# Reading a nanobody interface on 3-hydroxyisobutyrate dehydrogenase

The target was a Streptomyces 3-hydroxyisobutyrate dehydrogenase, an enzyme of valine breakdown, and the sequence used may represent just one domain. The site took in several largely hydrophobic strands, a neighboring helix and the loops around them.

Target sequence: MSGTNRTPSSGQARPVVAVLGTGTMGEAMARNIAAAGVGLRAWNRNRAAAEPLVDAGAAVCDTPAEACQGADIVLTALSNEKVVADVMDQARDGLGGHTVWVQTCTVSPDGSRRLAELATRLNVAYVEAPLLGTKEPAVAGTLTILAASPPAGG

Starting nanobody: EVQLVESGGGVVQPGGSLRLSCAASGFDMRISITYWYRQAAGIERELIARIFINGYTDRVDSVKGRFTISRDNSENTMYLQMNSLRAEDTGLYYCAYLPLSIAAQDVDLIWGQGTLVTVSS

Co-folded model of the target and the binder:
């Protein structure tokens, strides 16, 4: 009841979330975001896997950088660390210095460190929110935050 | 339980100032993006200002130079300092945040109840 019963749509700007990766979990998260009245931009390496999100109101983008432009939050729902790093490198020119990168796939402790270092080079805040298969994954898990420095780099 | 409570609204004359507060509980503003919206009578809510995790702030053009958004991390409170108020600034002012826990349904903006600002002669 609460949480699903509002959200007046703004006639103006609204928060925007970019979802990079629309496999099973990525698509589900994207649909929940769109249902909340938050702006949704989506990208997937295989565009056909992102196209159904148009019916939820998503802007389906051709590149990670295009998807990330104007986004408050960039959510990665990809298969492993290497793919995440490659996609975020491709997203570089679309990232704002204030964007929060929420990384959801499980990686090793060393993988977490490497992705946090990448976030520093990309000048974005980094949050790990691994999924636990429930509605409360970040509450039960470790929410790792690497705050991005001011726009001059961090 | 997550709550946002706005306060500081009131009646002011054109050119006046008000400072709104948004006190948060149940989440940490330091690791969230938080927003100020306003809603004039008969109009949909509009985003007017936001503050990012790294402290950067952004405002829509209509309030640029007049409104300042800030955050006091020790009080878990966000502020909106409104100067040079105009009649068109009249409305209900809401704070909101988007939870970063997005693994399930109910990914949604969480809103306060609003505080009324009236600018009139």

All structures and binding effects described here were computed, not measured. Each variant was made from, and compared with, the best design up to that point, called the template. Residues are numbered sequentially along each chain, without an antibody numbering scheme.

## CDR3 against the helix and strands

The first variant carried Asp108Pro in the nanobody's CDR3, and predicted binding was much stronger. Both aspartate and proline rested against Ala36 on the target's helix, but the pose shifted. Binder Leu100 reached target Val127, while binder Leu98 and Val107 left target Val38 and Ile33, respectively. An alanine offers nothing to compensate a nearby charge, so removing the acid may have been the benefit. This variant became the template.

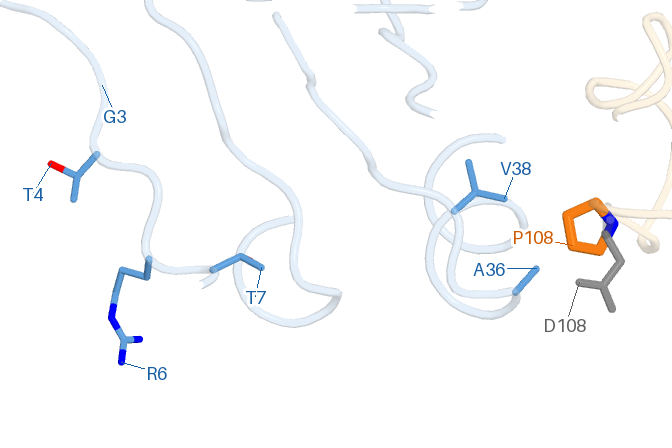
Asp108Pro near target Ala36 and Val38, with the old side chain in gray, the new one in orange and target residues in blue. The close-ups each come from a single predicted structure, whose polar contacts are dashed; the text counts only contacts that most of the models share.

Ala104Lys, in the same loop, made predicted binding much weaker. The alanine had only grazed target Leu131, and the lysine variant could not be placed reliably. A long, charged side chain may be hard to accommodate there, though no trustworthy contacts were available to confirm it. The template kept alanine.

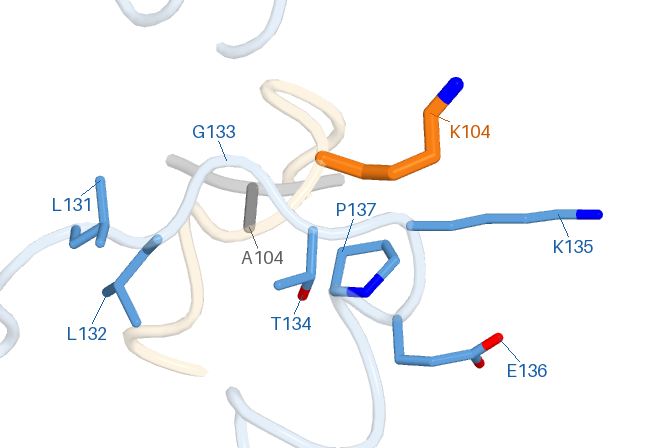
Ala104Lys beside the target stretch from Leu131 to Pro137.

With Leu100Phe in CDR3, predicted binding was stronger. Leucine had leaned on target Val127, and in a shifted pose phenylalanine kept that contact while adding target Ile73, Val100 and Val102. These strand residues form a greasy surface, which a broad aromatic ring plausibly covered more fully. The substitution was carried forward.

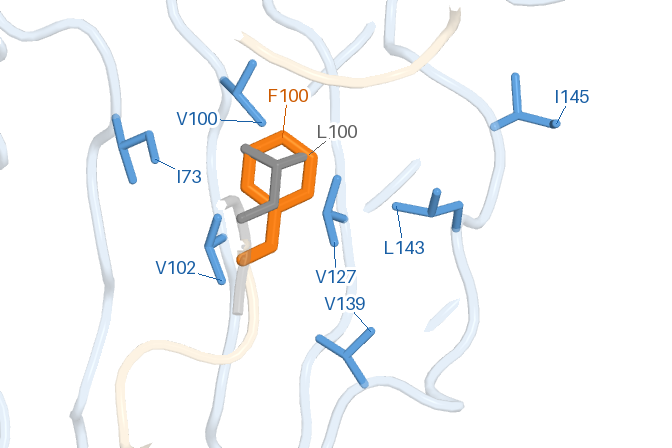
Leu100Phe with target Ile73, Val100, Val102 and Val127.

Pro108Glu led to much weaker predicted binding and was dropped. Proline had been lying against target Ile33 and Ala36, whereas glutamate left the complex without a dependable pose. Together with the earlier aspartate, this suggested that negative charge sits poorly beside this nonpolar part of the helix.

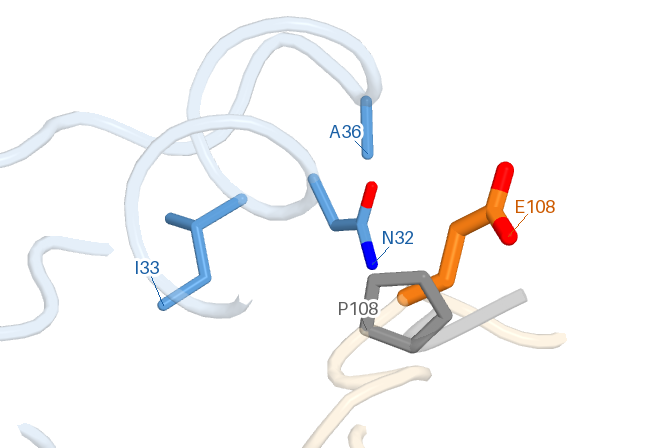
Pro108Glu beside target Asn32, Ile33 and Ala36.

Next came Ile102Val in CDR3, for which predicted binding was far weaker. The isoleucine had touched both Ile33 on the target's helix and Leu75 on one of its strands. Valine is just one carbon smaller, yet the variant's placement was uncertain. Spanning those two hydrophobic residues may require the reach of isoleucine, which stayed.

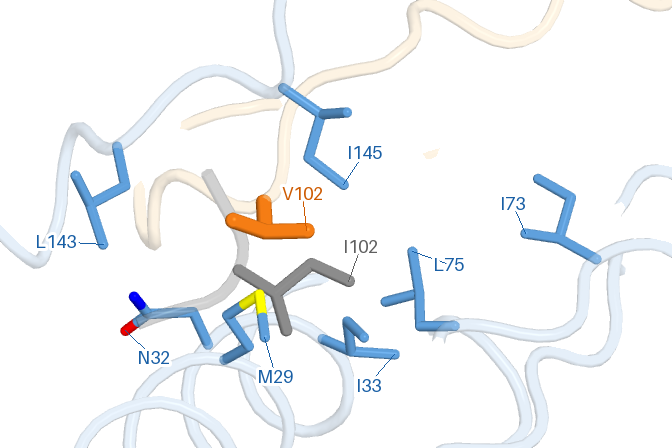
Ile102Val among target Met29, Ile33, Ile73 and Leu75.

Leu109Ile, toward the end of CDR3, strengthened predicted binding and entered the template. Either isomer contacted target Val38, so the local packing did not explain the gain. Elsewhere, binder Arg45 formed a backbone hydrogen bond with target Gln12, and binder Arg50 settled against target Asp72. Branching closer to the backbone may have subtly changed how the loop sat.

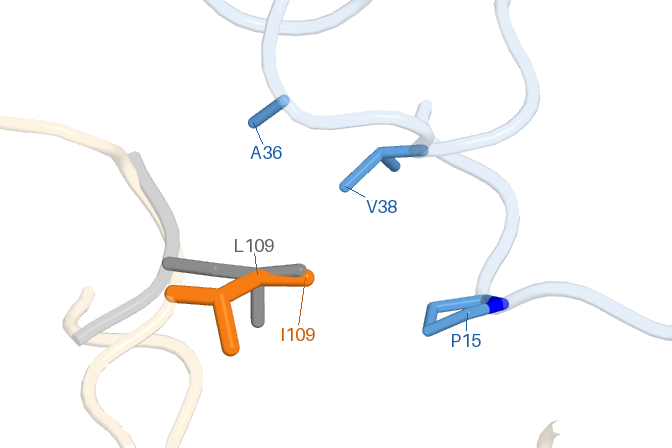
Leu109Ile with target Pro15, Ala36 and Val38.

## The patch around target Asp72

For Tyr35Arg in CDR1, predicted binding was much weaker. Tyrosine had done two jobs, resting on target Pro15 and hydrogen bonding to target Asp72. Arginine might seem a natural partner for that acid, but no reliable arrangement emerged. The flat ring with its polar tip probably suited the spot better than a flexible cation, and tyrosine was retained.

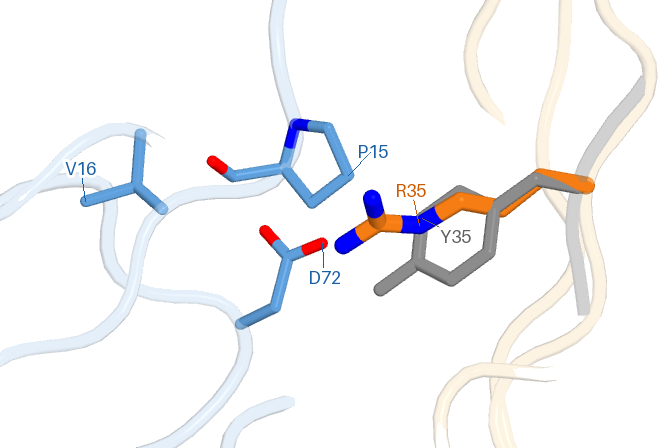
Tyr35Arg, laid onto the template's pose, near target Pro15, Val16 and Asp72.

Arg50Val in CDR2 left predicted binding about the same. Arginine had packed against target Asp72 and formed a salt bridge with it, while valine merely brushed target Arg14. As the pose moved, binder Tyr35, Leu98 and Ile102 gained packing with target Asp72, Pro15 and Ala36, respectively, although binder Arg45 lost its hydrogen bond and Pro108 left target Ala36. The salt bridge was either worth little or offset by the new packing. The template was unchanged.

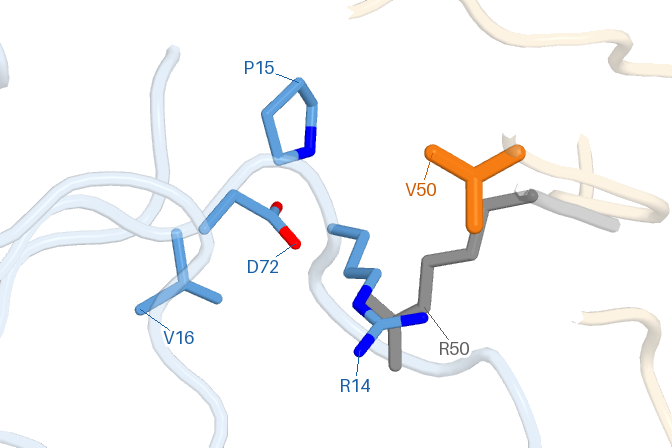
Arg50Val near target Arg14, Pro15 and Asp72.

The CDR1 substitution Ile33Trp gave far weaker predicted binding and was not kept. The binder's isoleucine had fitted against target Asp72, Ile73 and Val100, but the tryptophan variant had no credible pose. Since both side chains are hydrophobic, the bulk or shape of the indole was the likelier problem.

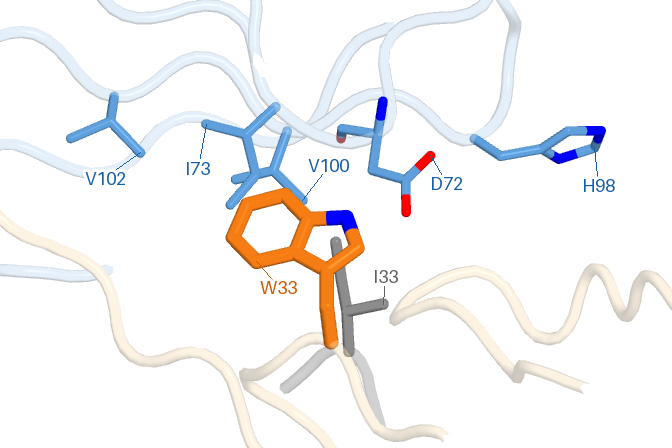
Binder Ile33Trp, laid onto the template's pose, with target Asp72, Ile73, His98 and Val100.

## Where CDR3 and CDR2 meet the target

Under Pro108Tyr, predicted binding was essentially unchanged. Proline had lain against target Asn32 and Ala36, whereas tyrosine only skimmed Ala36, in a shifted pose that lacked the hydrogen bond from binder Arg45. Proline stayed, but its rigid ring appeared dispensable. Across the residues tried here, what the two disfavored ones shared was a negative charge.

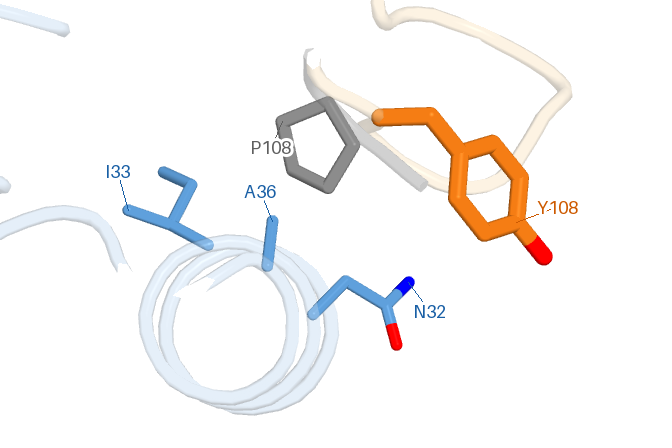
Pro108Tyr beside target Asn32, Ile33 and Ala36.

Phe100Val weakened predicted binding, so phenylalanine remained. The ring had spread over target Ile73, Val100, Val102 and Val127, while the smaller side chain reached only target Val100. The framework also rearranged along the target's N-terminal loop: binder Tyr37 met Ala13, Leu47 traded packing on Ala13 and Arg14 for a backbone hydrogen bond with Gln12, and Arg45 lost its own. These adjustments apparently did not make up for thinner coverage of the strands.

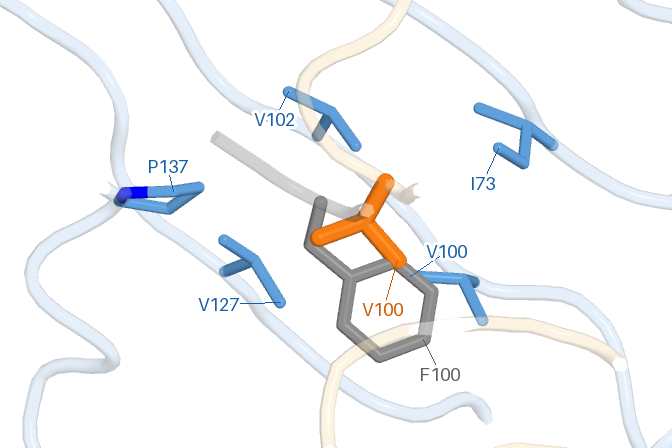
Binder Phe100Val with target Ile73, Val100, Val102 and Val127.

The pair Ile53Pro + Pro99Asp produced stronger predicted binding. In CDR2, Pro53 preserved isoleucine's contact with target Val100 and added Ala125, both nonpolar strand residues. In CDR3, position 99 made no lasting target contact before or after. The pose shifted, with binder Phe100 leaving target Val100 and gaining target Val17 and Ile33. Binder Leu98 moved from target Ile73 to Val38, and the Arg45 hydrogen bond disappeared. Adding one proline and removing another could have reshaped both loops, so neither substitution could be credited alone. Both joined the template.

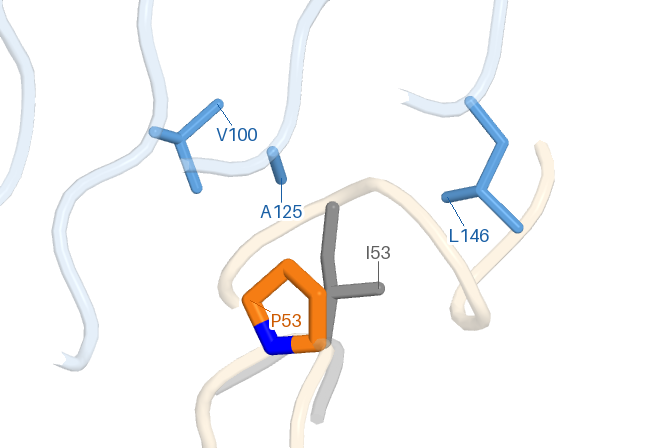
Ile53Pro near target Val100, Ala125 and Leu146.

Gly26Ala + Asn54Asp made no clear difference to predicted binding and was not adopted. Position 26 in CDR1 had no steady partner in either form. In CDR2, Asn54 had hydrogen bonded to target His98 and the backbone of Gly97. Aspartate, in a shifted pose, kept a bond to His98 and packed against it, but lost the one to Gly97, consistent with a side chain that accepts hydrogen bonds without donating them.

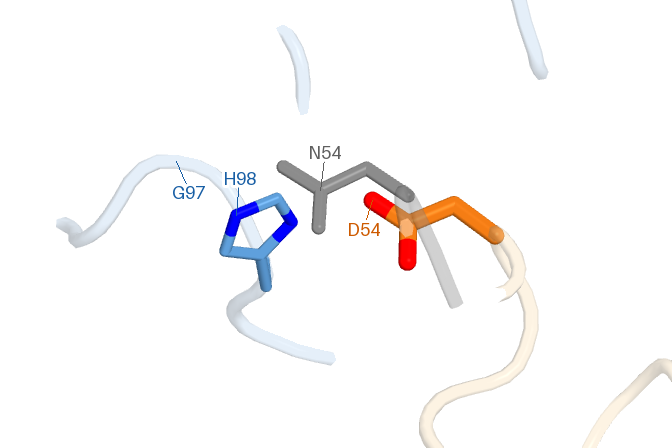
Asn54Asp beside target Gly97 and His98.

With Leu98Ile + Phe100Val, predicted binding held roughly level. Binder Leu98 had touched target Val38, and isoleucine added Pro15 and Ile73. Valine at binder position 100 retained target Ile73, Leu75 and Val102 while giving up Val17 and Ile33. In the altered pose, binder Ala103 gained target Ile33, and the binder's own Ile33 lost target Ile73. Broader packing at position 98 may have compensated for the missing ring, although the template had also changed since valine was tried alone. Neither substitution was kept.

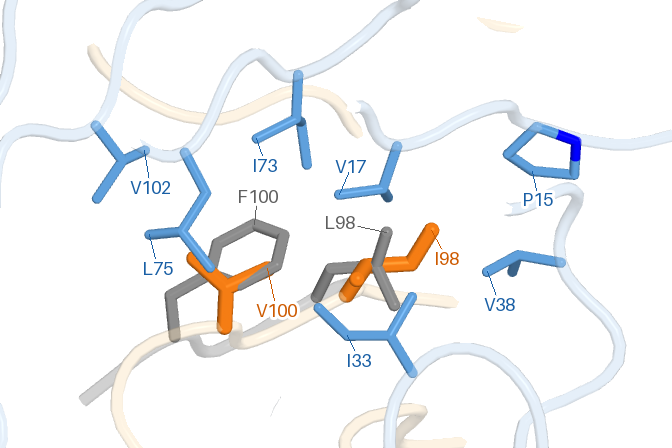
Leu98Ile + Phe100Val among target Pro15, Val17, Val38, Ile73, Leu75 and Val102.

## The target's helix and His98 loop

Ala104Thr in CDR3 left predicted binding much as it was. Alanine had made only glancing contact with target Met25, Ala28, Met29 and Asn32. Threonine, with a shift in pose, nestled against target Met25, Met29 and Leu131. A small neutral residue thus seemed acceptable where lysine had not been, but the added packing brought no evident advantage, and alanine stayed.

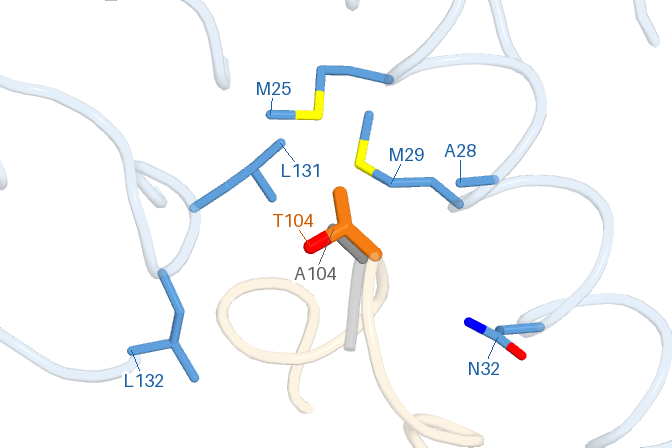
Ala104Thr with target Met25, Met29, Asn32 and Leu131.

For Tyr56Gly + Asp106Gly, predicted binding was much weaker. Tyr56 in CDR2 had rested on target His98, a contact glycine could not supply. In CDR3, Asp106 had grazed target Asn32, and its replacement lightly touched target Met29, Asn32 and Ile33. The pose moved, binder Asn54 lost its hydrogen bond to His98, and packing was redistributed around binder Ile33, Leu98 and Phe100. A looser hold on the histidine was a plausible cause, as was the flexibility of two new glycines. The pair was set aside.

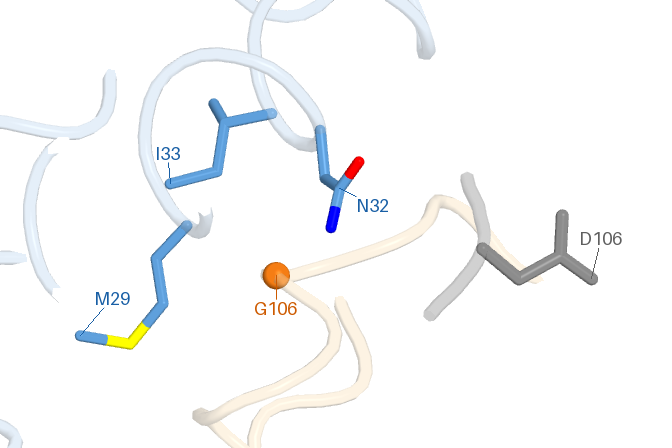
Asp106Gly, with the old binder laid onto the new pose, near target Met29, Asn32 and Ile33.

Phe100Val + Asp106Gly resulted in weaker predicted binding, leaving the template in place. Phenylalanine had contacted target Val17, Ile33, Ile73, Leu75 and Val102, of which valine kept only Val102. Gly106 again skimmed the helix. In the shifted pose, binder Leu98 moved from target Val38 to Ile73, Ile109 picked up Val38, Ala103 left Met29, and Asn54 lost its bond to His98. The decline resembled that of Phe100Val alone on an earlier template. This hinted that losing Tyr56 mattered in the preceding variant, though Asp106Gly was never tested by itself.

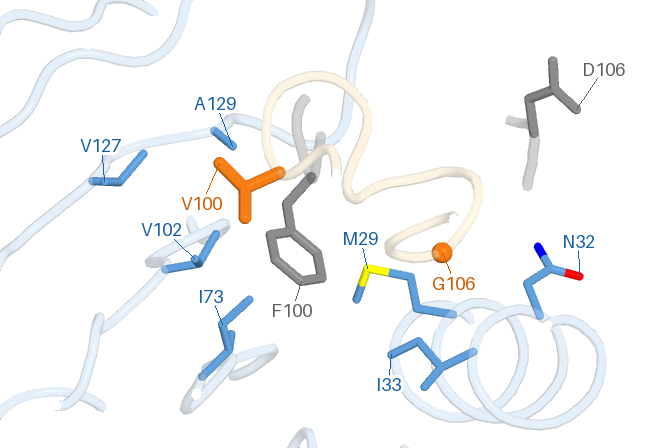
Phe100Val + Asp106Gly with target Met29, Asn32, Ile33, Ile73 and Val102.

## The interface as a whole

The best design overall was the template formed by Ile53Pro + Pro99Asp, which also carried Leu100Phe, Asp108Pro and Leu109Ile. Its predicted binding was much stronger than that of the starting nanobody, and its interface was modelled with confidence.

Final nanobody: EVQLVESGGGVVQPGGSLRLSCAASGFDMRISITYWYRQAAGIERELIARIFPNGYTDRVDSVKGRFTISRDNSENTMYLQMNSLRAEDTGLYYCAYLDFSIAAQDVPIIWGQGTLVTVSS

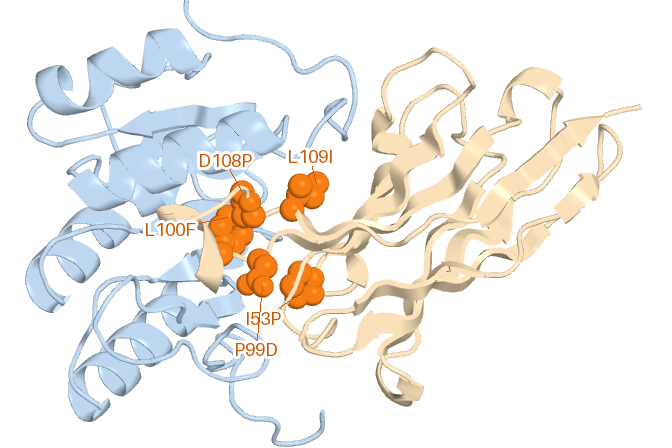
The whole final complex, with the target in pale blue, the binder in pale orange and side chains that differ from the start as orange spheres.

The predictions favored a hydrophobic CDR3 fitted between the target's strands and helix. At binder position 100, phenylalanine did better than leucine or valine as a single change, covering target Val17, Ile33, Ile73, Leu75 and Val102 in the final model. Aliphatic residues supported it at 98, 102 and 109, with isoleucine preferred to valine at 102 and to leucine at 109. Along the helix, the models favored an uncharged residue at binder position 108, either proline or tyrosine, and a small neutral one at 104.

Outside CDR3, the favored binder kept a compact Ile33 against target Asp72, Ile73 and Val100, and an aromatic Tyr35 on target Pro15. Its Phe52, Asn54 and Tyr56 gathered around target His98, while Pro53, favored together with Asp99, lay on the strands. The salt bridge from binder Arg50 appeared replaceable.

The predictions argued against an acid at binder position 108, lysine at 104, arginine at 35, tryptophan at 33 and glycines at both 56 and 106. Trimming the side chain at 102 was also disfavored, as was trimming it at 100 without compensating packing nearby.